# Fitting a nanobody to a PqqD family chaperone

The target is a lasso peptide biosynthesis PqqD family chaperone from Gammaproteobacteria.

Target sequence: MLNINKTIKRTEGIVEVVIDGELVMMSIENGAYYGLDTVASRVWELIEKPQTIKAICEQLLEEFDVTKEQCLEDIFTFLNSMDEQKVIDIVN

Starting nanobody, numbered sequentially along the chain: QVQLVESGGGVVQPGRSLRLSCAASGSITSIYLMGWYRQAPGKQRELVASISGSGSRTNYADSVKGRFTISRDNSKNTMYLQMNSLKPEDTAVYYCYAMETGDDDDSLSWGYTYWGQGTQVTVSS

Computed backbone of the complex, before any changes:
Amino acid sequence: MLNINKTIKRTEGIVEVVIDGELVMMSIENGAYYGLDTVASRVWELIEKPQTIKAICEQLLEEFDVTKEQCLEDIFTFLNSMDEQKVIDIVN
Amino acid sequence: QVQLVESGGGVVQPGRSLRLSCAASGSITSIYLMGWYRQAPGKQRELVASISGSGSRTNYADSVKGRFTISRDNSKNTMYLQMNSLKPEDTAVYYCYAMETGDDDDSLSWGYTYWGQGTQVTVSS
């Protein structure tokens, strides 16, 4: 379903909490919250404005010591989870 | 099941103070974070303050730092927001929230969040 040309944006109404350097996202509609590790937090920052998956991966490859194949695999896994939880929107 | 009930809102003049309370009804096993957000008509939700379950860690929005103080009374499962030096721009419905402790073994934590019904705070001359 996801591919590198899809554009990702944040779902409206997500409330962000930073405490002790940890980013926590809270969804009122889901009645749930989600903690993000370092890479996931960076992805969240990158989609402050809508971004293609290709652009996200290119930026992560510059910042982290990871192969392109591993980066895409991890990004697709993460973004599918976030889409399933309705924390992101896929725009196209 | 679990409900959060806000109280302490009202109409006050600029420069005055209000203290909001948030009491949990029902059984909450353990609290990871609690806090307040607010929403004024036509505006997006704004996080105001948060406090850890132990009460030892707090965070505030820049717009309220130095004026608002969040605290907990763990013996009563109650959270407070002391709002000093109130300004017209603080006018909003204030909602408390609570995040129930999740599984700490995962790299990404998931858990339930509860919301109150809101209490109106109006600051006007």
């Amino acid at each position: 379903m996801l591919n590198i040309n899809k554009t990702i944006k944040r779902t409206e109404g997500i409330v962000e909490v930073v405490i002790d350097g940890e980013l926590v996202m809270m969804s009122i509609e889901n009645g749930a919250y989600y903690g993000l590790d370092t890479v996931a937090s960076r992805v969240w920052e990158l989609i402050e404005k809508p971004q293609t998956i290709k652009a996200i991966c290119e930026q992560l490859l510059e910042e982290f010591d990871v192969t392109k194949e591993q980066c895409l695999e991890d990004i697709f896994t993460f973004l599918n989870s976030m889409d399933e939880q309705k924390v992101i929107d896929i725009v196209n | 099941q679990v409900q959060l009930v806000e109280s302490g809102g009202g109409v006050v003049q600029p420069g005055r103070s209000l203290r909001l309370s948030c009491a949990a009804s029902g059984s909450i096993t353990s609290i990871y974070l609690m806090g307040w957000y607010r929403q004024a008509p036509g505006k997006q939700r704004e996080l105001v303050a948060s406090i850890s379950g132990s009460g030892s860690r707090t965070n505030y929005a820049d717009s309220v730092k130095g004026r608002f103080t969040i605290s907990r009374d763990n013996s009563k499962n109650t959270m407070y927001l002391q709002m000093n030096s109130l300004k017209p721009e603080d006018t909003a419905v204030y909602y408390c929230y609570a995040m129930e402790t999740g599984d700490d073994d995962d790299s990404l934590s998931w858990g339930y969040t509860y919301w109150g019904q809101g209490t109106q705070v109006t600051v006007s001359s």

Every structure and binding effect described here comes from computation, and none has been measured.

## CDR3 and the target's strands

The first mutant, S107L, is about level by the score with the starting design, which remains the reference, the best design so far. The binder's Ser107, in CDR3, has no stable partner on the target. With leucine there, the model cannot place the nanobody reliably.

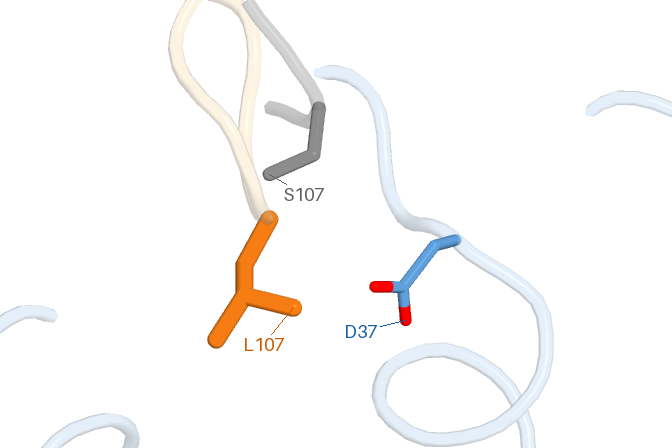
S107L overlaid on the reference pose near target Asp37, with the old side chain gray, the new one orange and the target residue blue. Here and below, any dashes link polar atoms that lie close in one sampled model; a bond that most other predictions lack is treated as absent in the text.

S107G/T113R is predicted to weaken binding. The binder's Thr113, also in CDR3, rests against target Met26 and Ala32 and shares a backbone hydrogen bond with Gly31. A long, charged arginine may suit this nonpolar patch poorly, but the mutant's pose is uncertain, and glycine could contribute by loosening the loop.

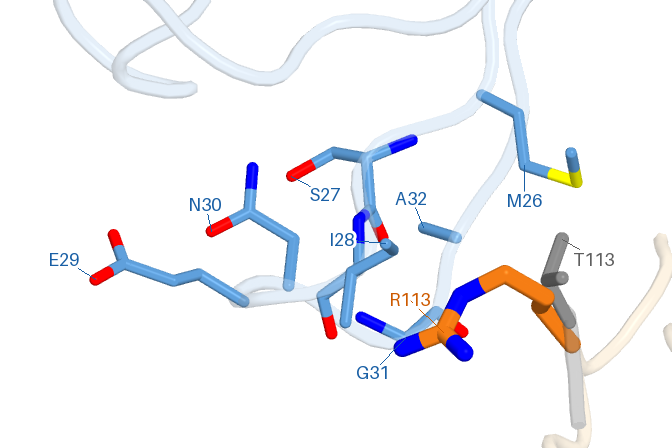
T113R overlaid on the reference pose beside target residues Met26 through Ala32.

T113I on its own is less likely to bind, by the model, and yields no dependable pose. Isoleucine branches next to the backbone as threonine does, but is larger and lacks the hydroxyl. That shape may be awkward against the target's strand.

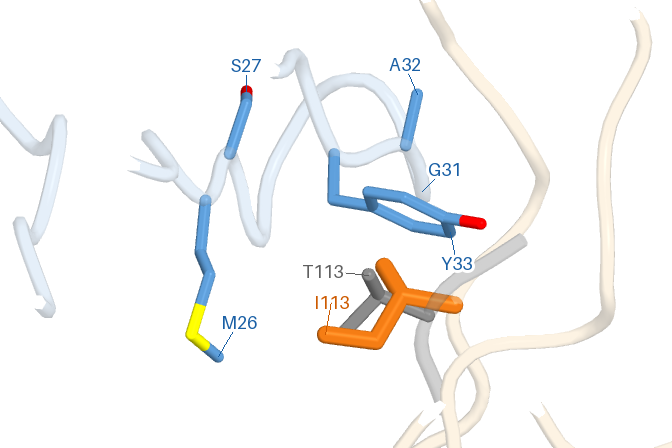
T113I with target Met26, Gly31, Ala32 and Tyr33.

R57H/G111F is inferior by the score. In the reference, CDR2's Arg57 touches target Ile19 and forms a salt bridge with Asp20, while CDR3's Gly111 pairs its backbone with target Tyr33. A phenyl ring might crowd that pairing, though the mutant cannot be positioned with confidence and either change could be responsible.

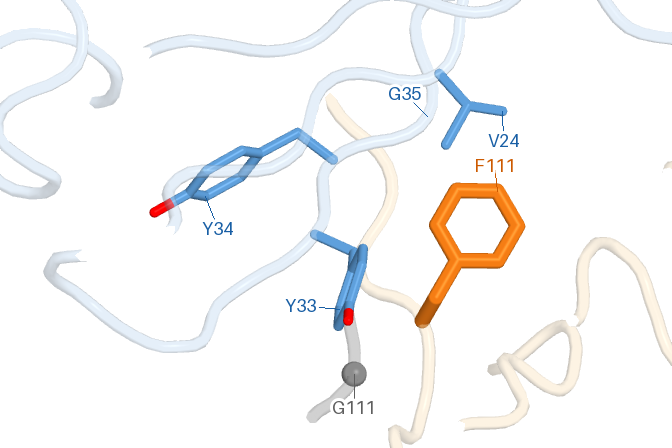
G111F with target Val24, Tyr33, Tyr34 and Gly35.

For M99K/W110P, the prediction is weaker binding. The binder's Met99 lies against target Val24, Met26 and Tyr33, and its Trp110 against target Tyr34. No clear pose emerges, but lysine would bring charge into a hydrophobic cluster, and proline would remove an aromatic surface while constraining CDR3.

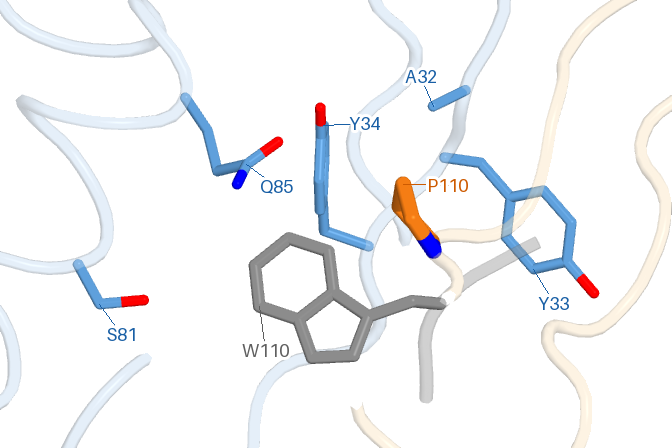
W110P overlaid on the reference pose near target Tyr33, Tyr34, Ser81 and Gln85.

T113S leaves predicted binding about the same, so the starting design stays the reference. Serine keeps threonine's contacts, reaches target Tyr33 and hydrogen-bonds to the backbone of Ala32. Losses elsewhere may offset this, including the bond from the binder's framework Arg45 to target Gly13.

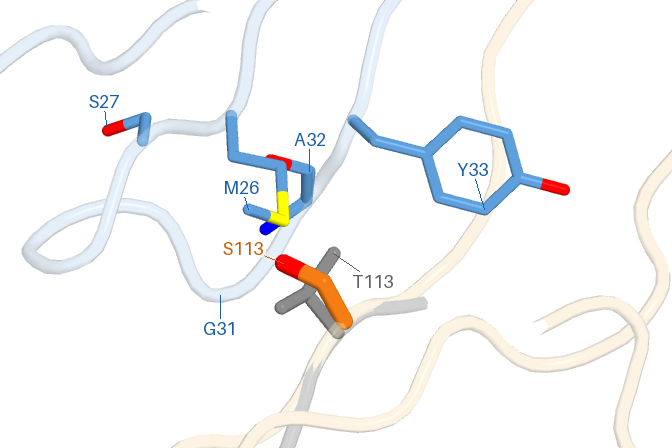
T113S with target Met26, Gly31, Ala32 and Tyr33.

## CDR3 between strand and helix

S107L/L108Y is predicted to strengthen binding and becomes the reference. The binder's Leu108 only grazes target Gly35 and Leu36, whereas tyrosine settles against Tyr34 on a strand and Ser81 and Met82 on a helix. The new Leu107 meets target Thr77. Since S107L alone changes little, the gain probably depends on the larger ring bridging strand and helix, perhaps with leucine's help.

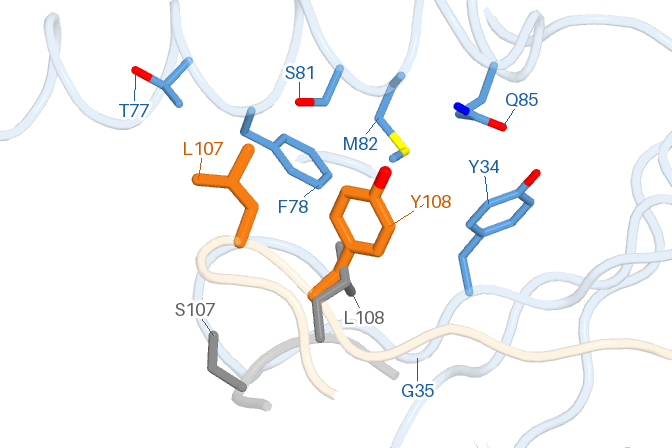
S107L/L108Y with target Tyr34, Thr77, Phe78, Ser81 and Met82.

S109H/T113L is far superior by the score, and both mutations join the reference. The binder's His109 keeps serine's backbone bond to target Gly35, presses against that residue and adds a hydrogen bond to Glu22. Its Leu113 keeps the backbone bond to target Gly31 while covering Met26, Gly31 and Ala32. Nearby, binder Leu107 leaves target Thr77 and pairs with the backbone of Asp37. The polar link and the larger nonpolar surface may both help, but their shares cannot be separated.

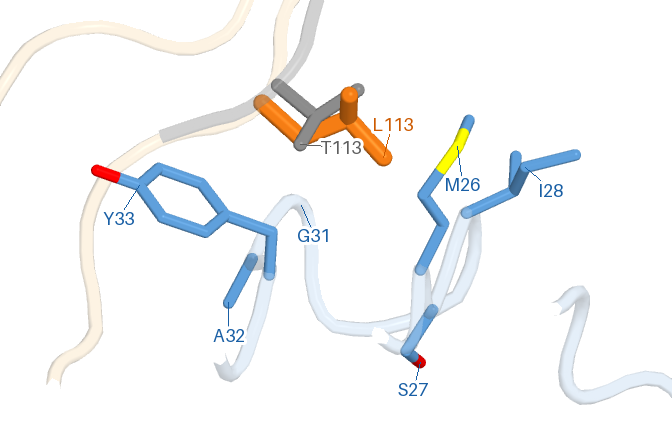
T113L with target Met26, Ile28, Gly31 and Ala32.

By the model, Y97R/L113I is far less likely to bind. The binder's Tyr97 and Leu113 both lean on target Met26, and replacing them leaves the pose unresolved. Isoleucine has already done poorly at 113, and a charge beside the methionine may compound the problem.

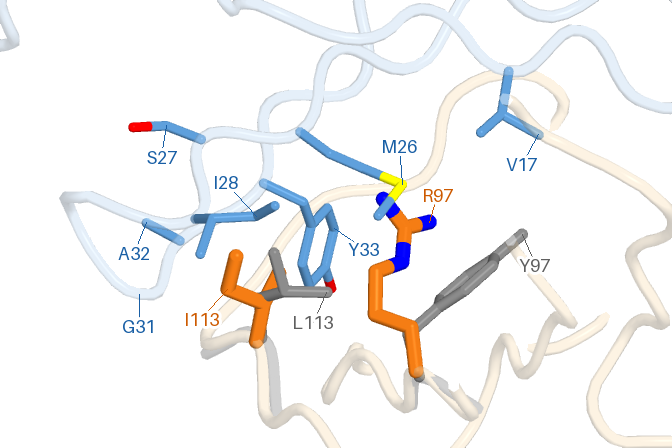
Y97R/L113I overlaid on the reference pose near target Val17, Met26, Ile28 and Ala32.

W110M is predicted to weaken binding. Methionine still touches target Tyr34, but a flexible chain probably supports the loop less well than a broad, rigid ring. Consistent with that, binder Tyr108 loses its hydrogen bond to target Ser81, and binder Leu107 its packing against target Asp37.

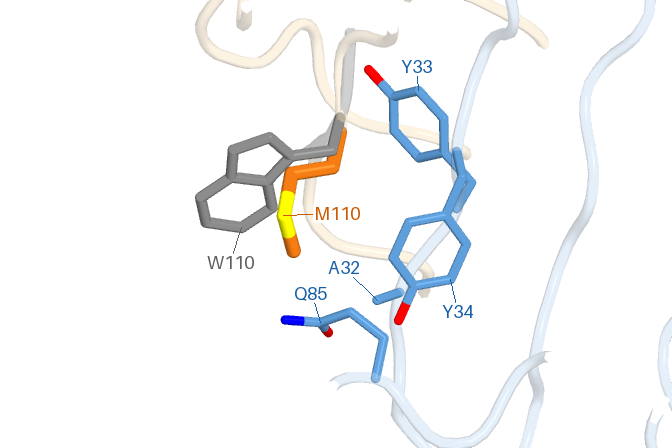
W110M with target Ala32, Tyr33, Tyr34 and Gln85.

L107R/Y108F comes out inferior by the score. Arginine forms a salt bridge with target Asp37 but gives up leucine's backbone bond there and its contacts with Asp74 and Phe78. Phenylalanine reaches further, to target Met25, Gln85 and Val87, yet has no hydroxyl for Ser81. The new contacts apparently do not repay the lost ones.

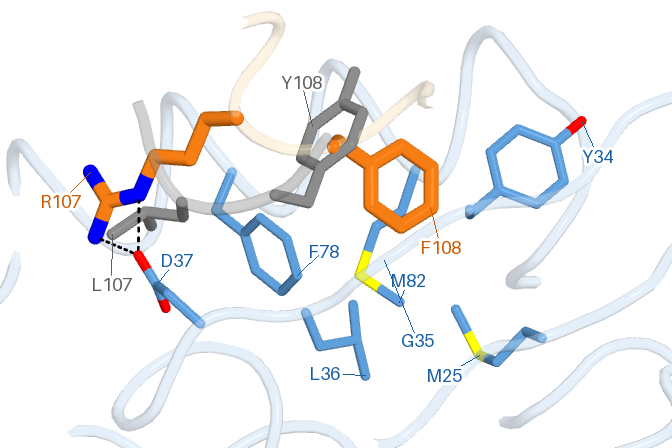
L107R/Y108F with target Met25, Tyr34, Asp37, Phe78 and Met82.

## CDR2 and the flanks of CDR3

With R57Y/L113S, binding is less likely, by the model. Tyrosine stays against target Ile19 and Asp20 but cannot form the salt bridge. Serine hydrogen-bonds to the backbone of target Ala32 but loses leucine's contact with Met26. Either loss could matter.

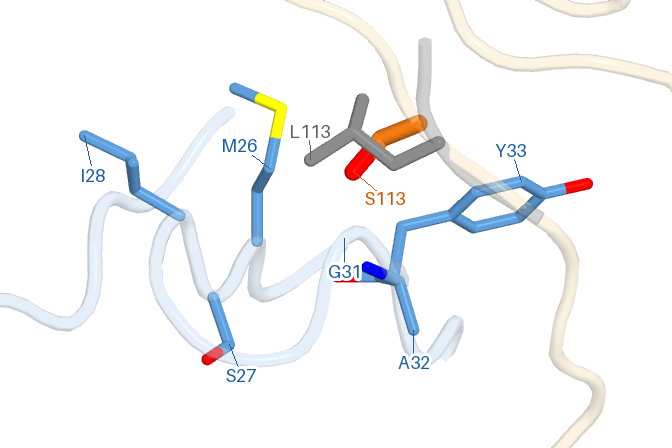
L113S with target Met26, Gly31, Ala32 and Tyr33.

R57K/G102E is predicted to weaken binding greatly. Lysine preserves the salt bridge to target Asp20, but glutamate in CDR3 loses glycine's backbone hydrogen bond to target Tyr33. Binder Leu107 and Tyr108 also both slip off target Phe78. Glycine may permit a loop shape that glutamate resists, although that mutation is not tested alone.

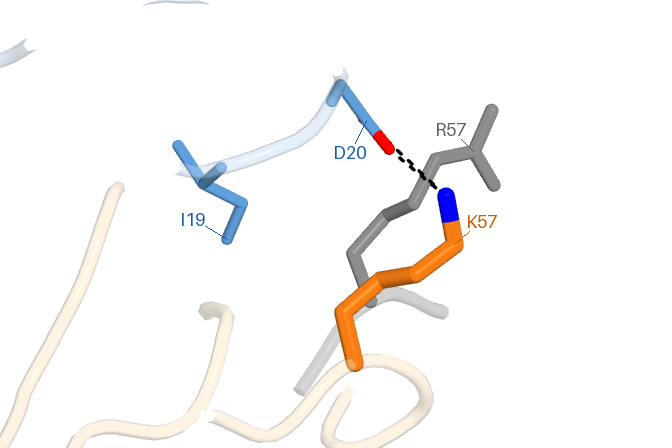
R57K with target Ile19 and Asp20.

By the score, H109S/Y112L is inferior. Serine retains the backbone bond to target Gly35 but loses histidine's bond to Glu22, and the binder's Tyr32, in CDR1, lets go of the same glutamate. Binder position 112 only brushes the target with either side chain, so the contacts point toward 109 without proving it.

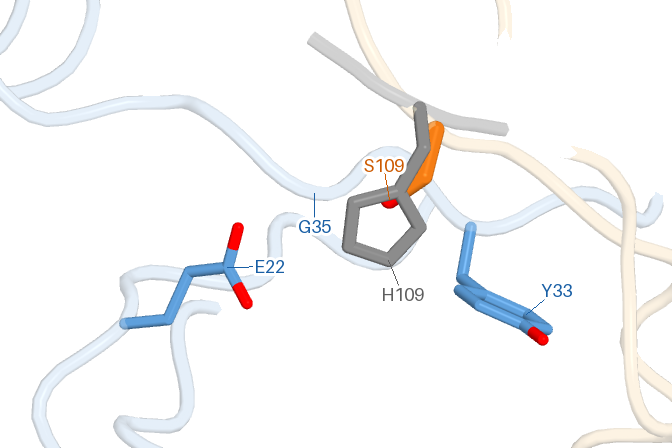
H109S with target Glu22, Tyr33 and Gly35.

R57A/Y97F is about as likely to bind as the reference, by the model, and is not carried forward. Phenylalanine maintains the contact with target Met26, suggesting that the ring matters more than the hydroxyl. Alanine gives up the salt bridge to target Asp20, which therefore looks dispensable, unless gains such as a bond from binder Gln44 to target Glu12 compensate.

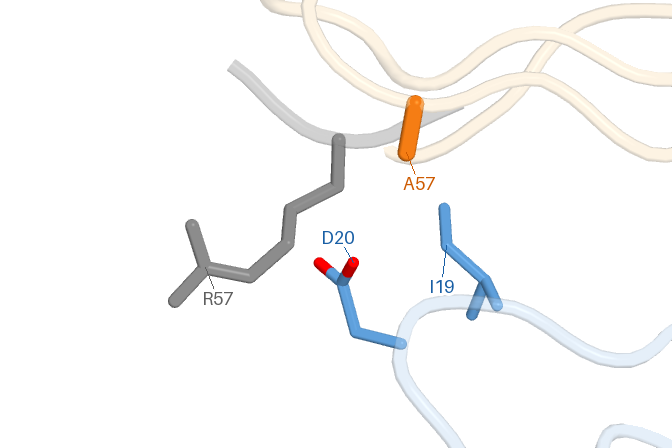
R57A with target Ile19 and Asp20.

Much weaker binding is predicted for R57Y/G111F, and its pose is unreliable. Both mutants containing G111F have this trouble, whereas the earlier one containing R57Y still docks. This suggests that the backbone pairing with target Tyr33 leaves little room for a ring at binder position 111.

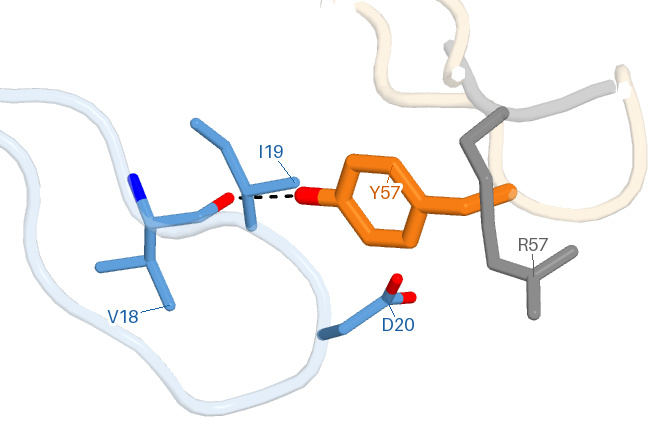
R57Y with target Val18, Ile19 and Asp20.

## Position 107 and the CDR2 loop

L107P is inferior by the score. Proline loses the backbone bond to target Asp37 and the contacts with Asp74 and Phe78, and merely skims Gly35. Its missing amide hydrogen and restricted backbone offer a likely explanation. Neighboring binder residues find new hydrogen bonds, apparently without making up the difference.

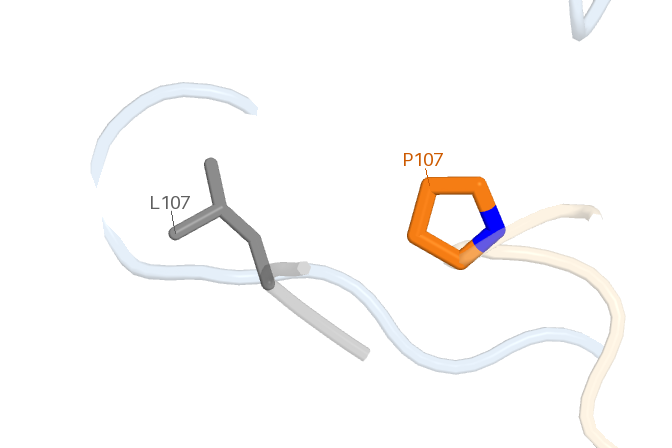
L107P with the old binder overlaid on the new pose and no target residue close enough to draw.

L107F is predicted to strengthen binding and becomes the reference. Phenylalanine keeps the backbone bond to target Asp37 and the contacts with Asp74 and Phe78, while trading packing against Asp37 for Thr77. A broad aromatic side chain seems to cover this face of the helix better than leucine does.

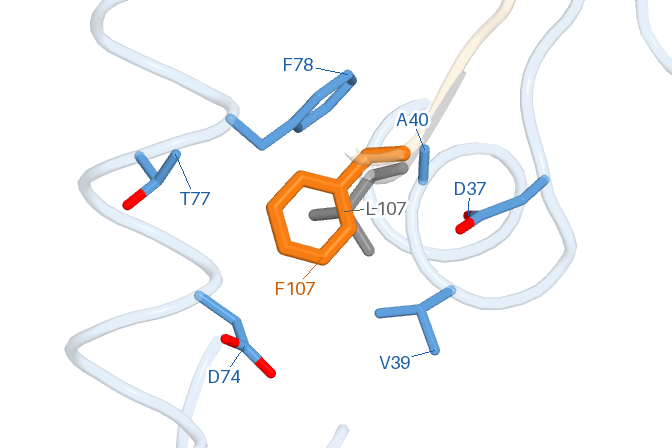
L107F with target Asp37, Asp74, Thr77 and Phe78.

G53H makes binding less likely, by the model. Neither residue at this CDR2 position holds a lasting contact with the target, so direct contacts do not explain the result. The effect may be indirect, since binder Tyr32 loses target Glu22 and Val24, and binder Arg57 loses target Ile19.

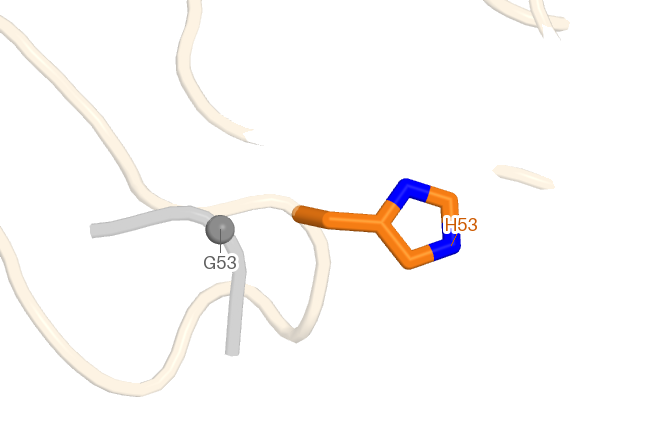
G53H, with no target residue close enough to draw.

## The whole interface

The best design overall carries S107F/L108Y/S109H/T113L. It is far superior to the start by the score, and its interface is predicted with confidence.

Final sequence: QVQLVESGGGVVQPGRSLRLSCAASGSITSIYLMGWYRQAPGKQRELVASISGSGSRTNYADSVKGRFTISRDNSKNTMYLQMNSLKPEDTAVYYCYAMETGDDDDFYHWGYLYWGQGTQVTVSS

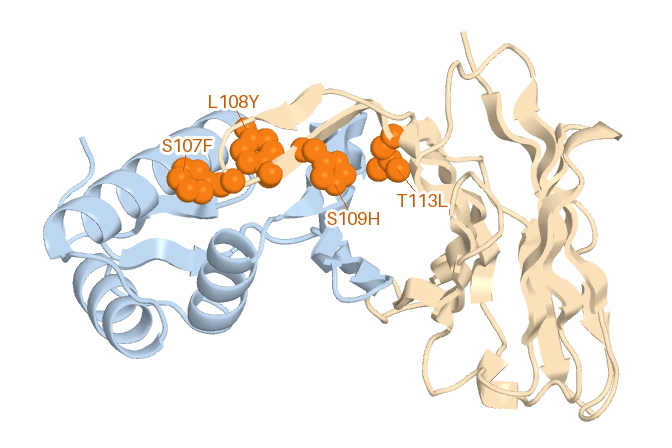
The final complex, with the target pale blue, the binder pale orange and the side chains that differ from the start as orange spheres.

The predictions favor a CDR3 whose backbone pairs with target Gly31, Tyr33, Gly35 and Asp37 while its aromatic side chains reach toward the helix. On the binder, that means phenylalanine at 107 for target Thr77 and Phe78, tyrosine at 108 for target Tyr34, Ser81 and Met82, and tryptophan at 110 for target Tyr34. Histidine at 109, bonding to target Glu22, and leucine at 113, covering target Met26, are favored as a pair.

The predictions also favor keeping a ring at binder position 97, a hydrophobic chain at 99 and glycines at 53, 102 and 111, although most of that evidence comes from double mutants. The salt bridge from binder Arg57 appears less important. The changes to avoid, by the model, are charge near target Met26, isoleucine at binder position 113, proline in the paired stretch of CDR3, and large side chains in place of those glycines.